Biochemist: The target is the Holliday junction resolvase RecU from Mycoplasmatota, possibly just one domain of it. Where does our minibinder sit?

Structural biologist: Its first and third helices meet a partly hydrophobic surface of helices, strands and loops. All structures and outcomes here are computed, and only experiments could confirm them.

Biochemist: The target sequence is MHKNRGMFLETVLNLTCNFYIKNNLAHIEKKHVELKNASNKNIAKSKSTVDYWGCLKGTFIAFEAKSTHGTRIEKSNFKLHQLEFLLKIKKFGGISFYVLYFFTENKFLIVEPETIENFMIEDISITYLNIKKYSKEVELTFPGILDFIPIIS

The starting binder is MMTIDEITEAVQSAKDDFFDNGNSGSMREAYRYFAKRAGEPASDADDMDPFVALVKAMSLLTLLKKMAQ

In silico complex, binder last:
């Protein structure tokens, strides 16, 4: 049986984003994969830039979600084009970040793209203990909401 | 009646069983039990998406811990 390790965090974020939409707090959606039957000429255009994007009080917001059942999130899971996009959004005055979930510690972290960039440059393992002090912690609250808006505002 | 520490271990065990063995039934049972303890309705747990049940069970643990303080 294949393990659906990414589906837990996706479910949390989908429930959270749906809560924001329903209560008129923000409009954030998971980006839909667009399939093309064209040749490989569209490879760069077909790559997903980020998983989630939307608008919070007139500001563009974009983020990626990563999780691990192990002790670290592998650096290979952080695609360079995704990191570059998030850094660009922040440079343009938007809001961009990563949501990291560590299953073993049961911790959700909001992490700036610059922190991920630095961990890549310095070749530092992305473990909970290593990255926690450069991150903001957010708690999962009933009925399944990871309320990140106060953290990113 | 289970302590908060015992409930935490039960949720973690149900989470591990679901991801390792695909057993969604233990997750729905955990949600049903904890919803009753928190005074929340649990009548539709059998029809619940297993990932939704897991998220709700974990989020309910946070609520129960706050109620115990």
């Amino acid at each position: 049986m294949h393990k659906n390790r990414g589906m837990f965090l996706e479910t949390v974020l989908n429930l959270t984003c749906n809560f924001y939409i329903k209560n008129n707090l923000a409009h954030i959606e998971k980006k839909h994969v667009e399939l093309k039957n064209a040749s490989n000429k569209n490879i760069a255009k077909s790559k997903s830039t980020v998983d989630y994007w939307g608008c919070l009080k007139g500001t563009f917001i974009a983020f990626e979600a990563k999780s691990t059942h192990g002790t670290r999130i592998e650096k290979s899971n952080f695609k360079l084009h995704q990191l570059e996009f998030l850094l660009k959004i922040k440079k343009f005055g938007g809001i961009s970040f990563y949501v990291l979930y560590f299953f073993t510690e049961n911790k959700f972290l909001i992490v700036e793209p610059e922190t991920i960039e630095n961990f890549m440059i310095e070749d530092i393992s992305i473990t909970y203990l290593n990255i926690k002090k450069y991150s903001k912690e957010v708690e999962l609250t009933f009925p399944g909401i990871l309320d990140f808006i106060p953290i990113i505002s | 009646m289970m302590t908060i520490d015992e409930i935490t271990e039960a949720v973690q065990s149900a989470k591990d069983d679901f991801f390792d063995n695909g057993n969604s039934g233990s997750m729905r049972e955990a949600y049903r039990y904890f919803a009753k303890r928190a005074g929340e309705p649990a009548s539709d747990a059998d029809d619940m998406d297993p990932f939704v049940a897991l998220v709700k069970a974990m989020s309910l643990l946070t609520l129960l811990k706050k109620m115990a303080q």

What do Q12R and F19L do in helix 1?

Structural biologist: Predicted binding is improved, making this the running best. Binder position 12 has no steady contact either way. The smaller L19 keeps target N4 and F103, gives up F8 and H69, and reaches R5. Those contacts don't clearly explain the gain or assign it to either mutation.

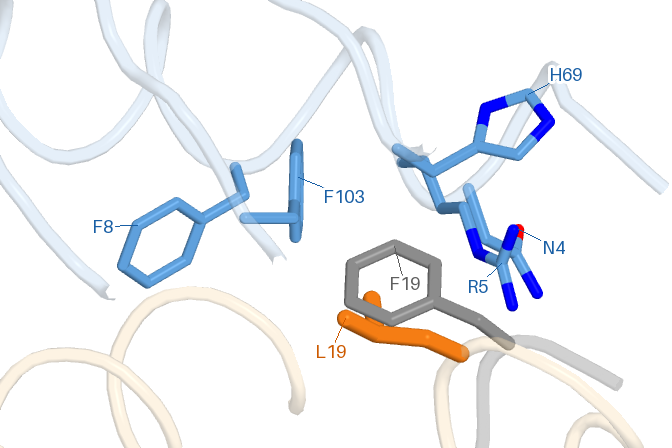
F19L near target N4, R5, F8, H69 and F103, with the old side chain gray, the new one orange and target residues blue. Each close-up shows one of several predicted models, with close polar atoms joined by dashes; the text counts only contacts that most of the models share.

Biochemist: Next come V55E, S59N and L63G, all in helix 3.

Structural biologist: A large predicted loss, with no reliable placement on the target. In the running best, V55 nestles among target F8, T11, V12 and L15, S59 hydrogen-bonds to the target's G144 backbone, and L63 touches its F142. Burying a charge is probably costly, and glycine both removes packing and loosens helices.

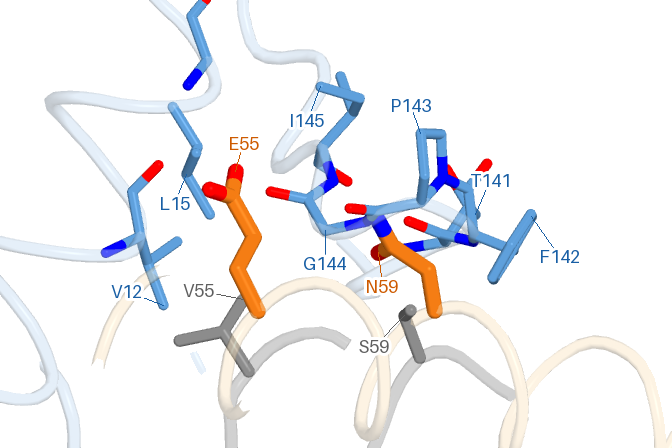
V55E and S59N laid onto the earlier pose, near target V12, L15, F142 and G144.

Biochemist: And L54Q, S59R and L63I?

Structural biologist: This variant badly underperforms in silico, and its position is uncertain. Glutamine replaces a hydrophobic partner of target F8, while arginine may be too bulky for the spot where serine fits against the target's L140–G144 loop.

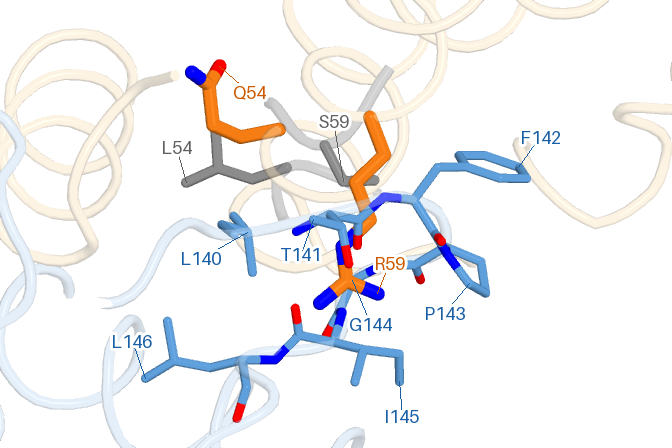
S59R and L54Q laid onto the earlier pose, beside target L140 through L146.

Biochemist: What about K56V with T62V?

Structural biologist: The pair is predicted to be severely damaging, and no dependable complex emerges. Binder K56 and T62 hydrogen-bond to the target backbone at P143 and L140 respectively. Valine side chains can do neither, but this doesn't show that either bond is needed.

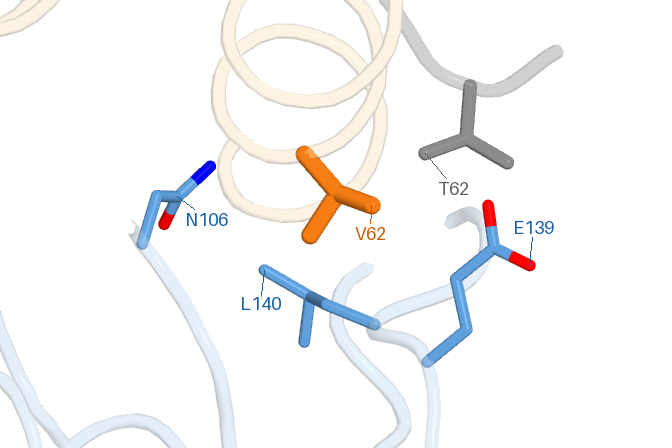
T62V laid onto the earlier pose, near target N106, E139 and L140.

Biochemist: How do K15Q, D16R and F51Y fare?

Structural biologist: They bring a large predicted gain and carry forward. Where K15 only grazed target Y101 and F103, Q15 hydrogen-bonds to the first and packs against the second. R16 also reaches target F103, unlike the aspartate. In helix 3, Y51 keeps its packing on target N4, M7 and T11 and adds a hydrogen bond to N4.

Binder R12 now bonds to the target backbone at F103 and T104, although L19 leaves target N4 and R5, and K56 loses its bond. The richer polar network plausibly helps, with no single mutation isolated.

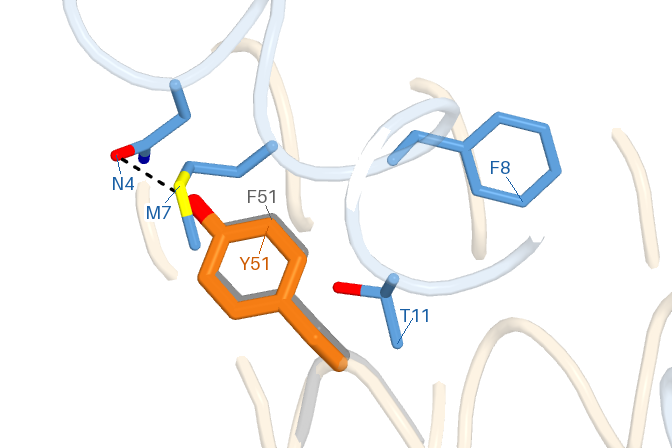
F51Y beside target N4, M7, F8 and T11.

Biochemist: Suppose we add L54K, V55I and S59N.

Structural biologist: Predicted binding is sharply reduced, leaving no trustworthy pose. Lysine puts a charge where leucine meets target F8, and the other two mutations enlarge closely packed residues. Crowding is a plausible cause.

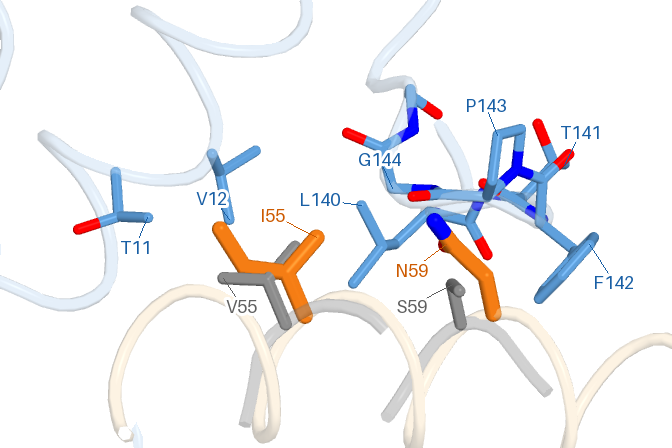
V55I and S59N laid onto the earlier pose, near target T11, V12, F142 and G144.

Biochemist: What happens with A30M and F34V in helix 2, plus T62V?

Structural biologist: This is a much better predicted binder and the new running best. Neither helix 2 position steadily touches the target, before or after. V62 gives up threonine's hydrogen bonds to target E139 and L140 and just brushes them, so those bonds are dispensable here. Binder D20 gains target H2 and a hydrogen bond to H69, and K56 packs against target P143. Repacking within the binder might contribute, but the contacts leave the cause open.

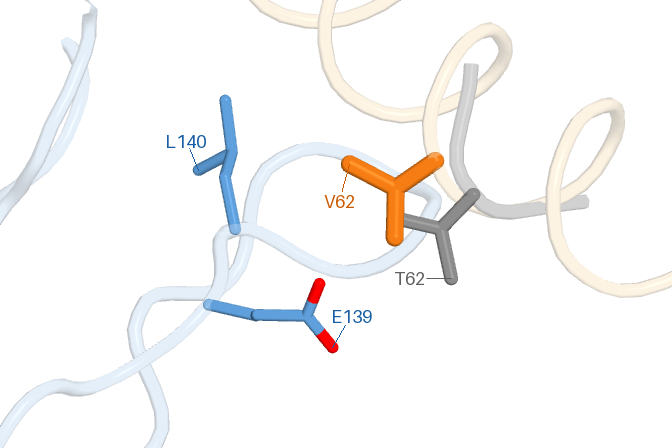
T62V beside target E139 and L140.

Biochemist: Then Y31R in helix 2, E40P in a loop, and S59A?

Structural biologist: A heavy predicted loss, with no settled binding position. Alanine is small enough, but lacks serine's hydroxyl for bonding to target G144. Proline replaces a residue touching target F142 and stiffens the loop. Y31 has no steady target contact, so its replacement might act through the fold.

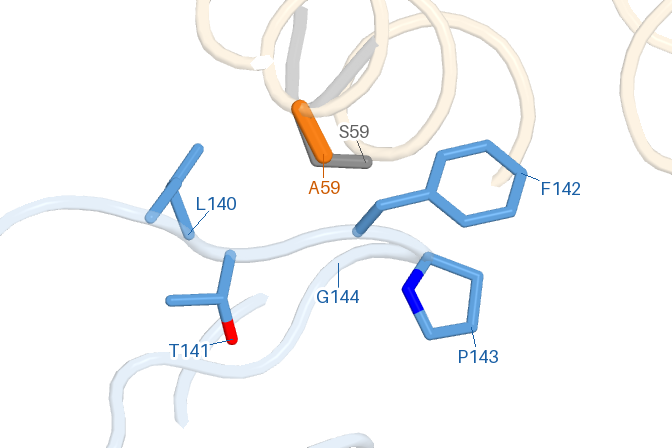
S59A beside target L140 through G144.

Biochemist: How about L60E and K66R in helix 3?

Structural biologist: They make a far poorer predicted binder. R66 preserves the salt bridge to target E139, and E60 still touches target F142, but a carboxylate probably suits that aromatic ring less than leucine does. Binder D20 and K56 also lose their recently gained contacts.

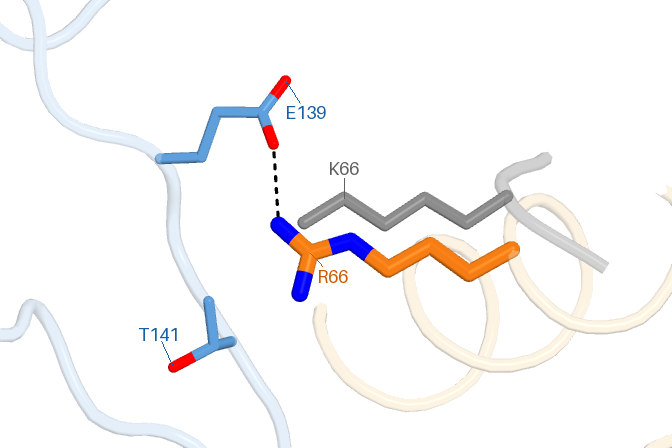
K66R near target E139 and T141.

Biochemist: And E40R with L54I?

Structural biologist: Predicted binding is greatly reduced. The pose shifts, with R40 still against target F142 but I54 no longer steadily reaching target F8. Binder L19 loses that ring too, and Q15 loses its bond to target Y101. Isoleucine's earlier branching may fit poorly, though the charge reversal could also matter.

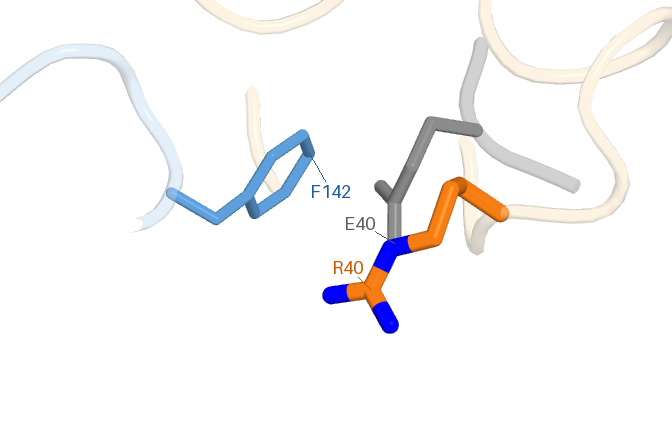
E40R beside target F142.

Biochemist: What of E40T, K56H and L60M?

Structural biologist: Together they are predicted to be strongly damaging. The shorter T40 loses target F142, while M60 retains it and H56 even adds a hydrogen bond to the target's P143 backbone. Binder Y51 lets go of target N4, and D20 of target H2. Those losses may outweigh the extra bond.

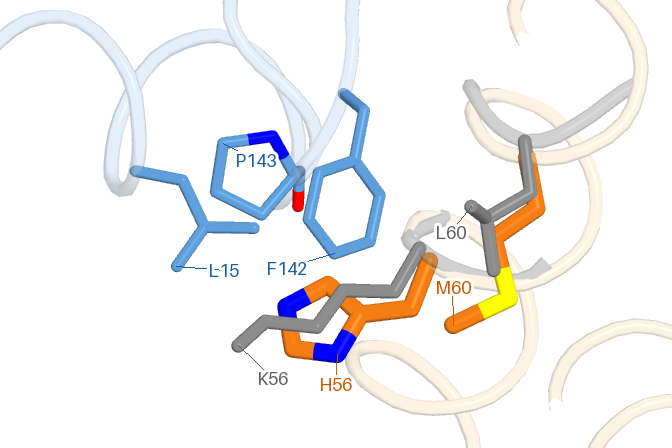
K56H and L60M near target L15, F142 and P143.

Biochemist: Take Q15S, L19V, K56W and V62M.

Structural biologist: The variant falls far behind in silico. S15 loses the bond to target Y101, V19 withdraws from target F8, H69 and F103, and binder R12 loses its backbone bonds. W56 gains contact with the target's F142–P143 stretch, while M62 makes only glancing contacts. Helix 1 seems to need more reach than serine and valine provide.

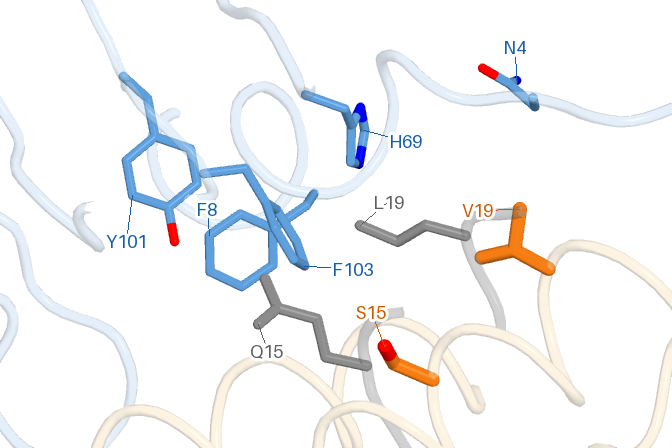
L19V and Q15S near target N4, F8, H69, Y101 and F103.

Biochemist: What do L54M and S59P give?

Structural biologist: A large predicted loss, without a credible pose. Methionine keeps hydrophobic character at the position facing target F8. Proline is the likelier problem, since it removes the hydroxyl and tends to kink a helix, here right against the target loop.

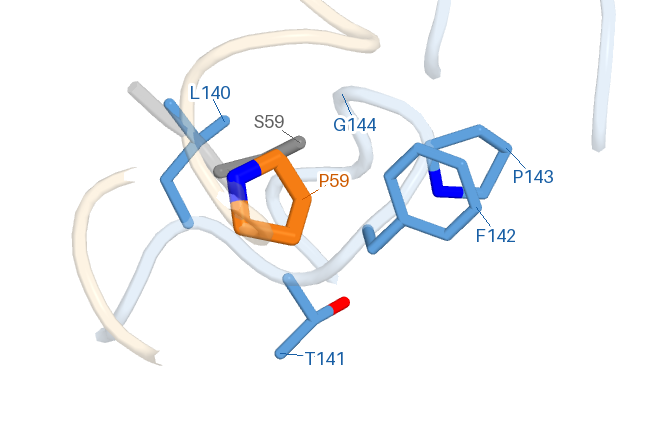
S59P laid onto the earlier pose, beside target L140 through G144.

Biochemist: And D5E in helix 1 with K56I?

Structural biologist: Predicted binding is essentially unchanged, so the running best stays. Position 5 has no steady target contact with either acid. I56 only skims target F142 and P143, binder L63 gains target F142, and D20 loses its bond to target H69. Lysine at 56 appears replaceable.

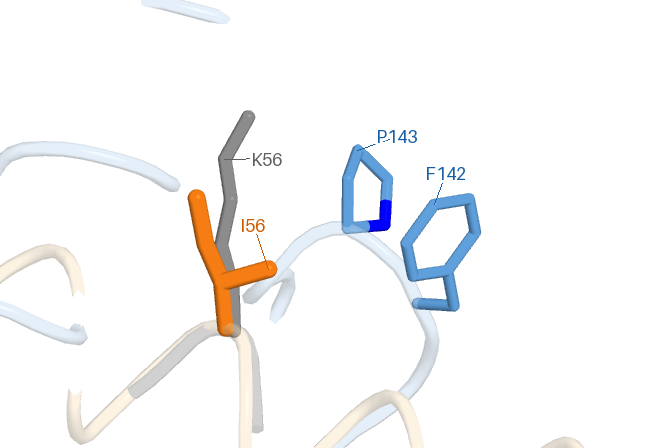
K56I beside target F142 and P143.

Biochemist: What if K56I comes with R12E and Q15R?

Structural biologist: Predicted binding drops steeply. Glutamate cannot donate arginine's hydrogen bonds to the target backbone at F103 and T104, and E12 has no steady contact. R15 bonds to target Y101 and F103, yet binder R16 and L19 shed contacts. Since K56I, here touching target F142, was tolerated in the previous variant, the helix 1 pair is the likelier cause.

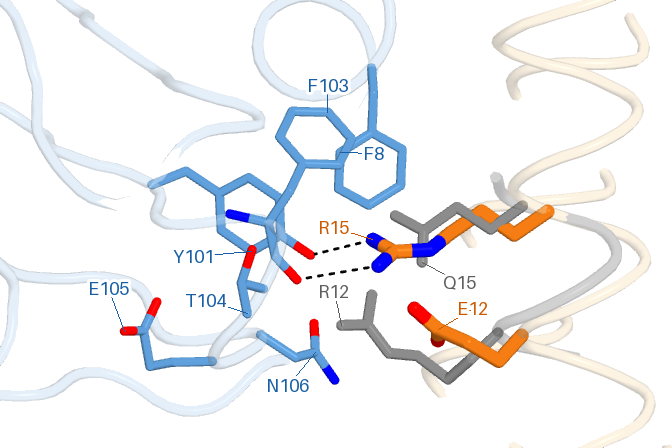
Q15R and R12E near target Y101, F103, T104 and N106.

Biochemist: Consider Q15F, L54Q, S59A and K66V.

Structural biologist: That set underperforms by a wide margin in silico, and its placement is unresolved. It removes the side-chain groups that bond to target Y101, G144 and E139, and puts a polar residue beside target F8. Any of these could contribute.

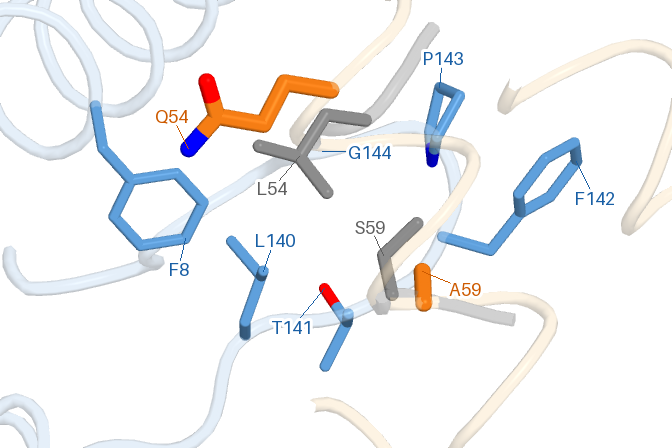
S59A and L54Q laid onto the earlier pose, near target F8 and L140 through G144.

Biochemist: How about S13A in helix 1, S24E in helix 2, and K56V and A57L in helix 3?

Structural biologist: The combination is predicted to be advantageous and becomes the running best. Positions 13, 24 and 57 have no steady target contact before or after, and V56 merely grazes target F142 and P143. Binder L63 gains target F142, while D20, Y51 and V55 each lose a contact. That hardly explains the gain, though more stable helices might. Both K56V and T62V are now present, so their earlier loss apparently depends on the surrounding sequence.

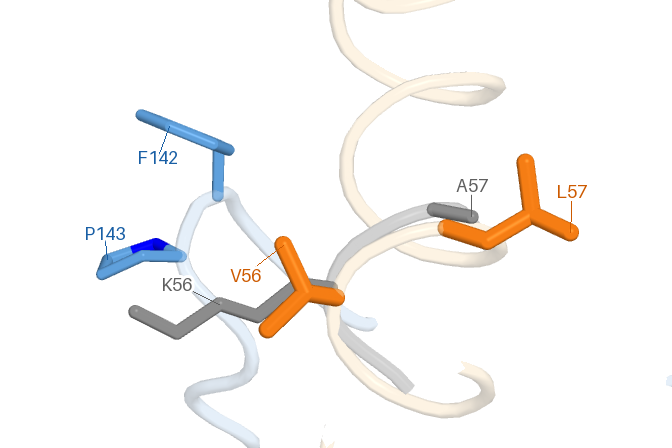
K56V and A57L near target F142 and P143.

Biochemist: And R12K, Q15E and L60I?

Structural biologist: A large predicted loss. K12 keeps the charge but loses arginine's backbone bonds, perhaps because it lacks the broad, multi-donor tip. E15 still touches target F103 without bonding to Y101. I60 retains target F142, but binder L63 loses it, and L19 loses target F8.

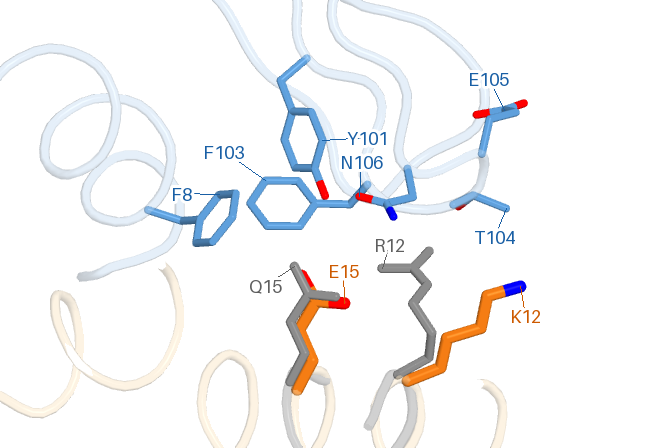
R12K and Q15E near target Y101, F103, T104 and N106.

Biochemist: Which design is best overall?

Structural biologist: The one carrying Q12R, S13A, K15Q, D16R, F19L, S24E, A30M, F34V, F51Y, K56V, A57L and T62V. It far outperforms the start in silico, with a confidently predicted interface.

Its sequence is MMTIDEITEAVRAAQRDFLDNGNEGSMREMYRYVAKRAGEPASDADDMDPYVALVVLMSLLVLLKKMAQ

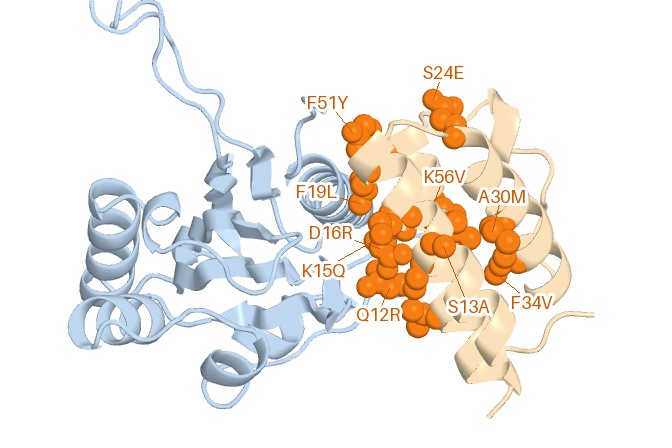
The whole final complex, with the target pale blue, the binder pale orange and side chains that differ from the start as orange spheres.

Biochemist: So what does this target want from a binder?

Structural biologist: The predictions favor hydrophobic packing from helix 3, with L54, V55 and M58 around target F8, Y51 against target M7 and T11, and L60 and L63 against target F142. The loop's E40 also touches that ring, and K66 pairs with target E139. At binder position 59 they favor serine, small and able to bond to the target's G144 backbone. Every variant replacing it lacks a reliable pose, though all carry other mutations.

On helix 1, they favor R12 bonding to the target backbone, Q15 bonding to target Y101, and R16 and L19 covering target F103. Binder positions 56 and 62 can take valine in a suitable background.

With the caution that these mutations come in groups, the predictions argue against charged or polar residues at binder positions 54, 55 and 60, bulk or proline at 59, shorter side chains at 15 and 19, and replacing the arginine at 12.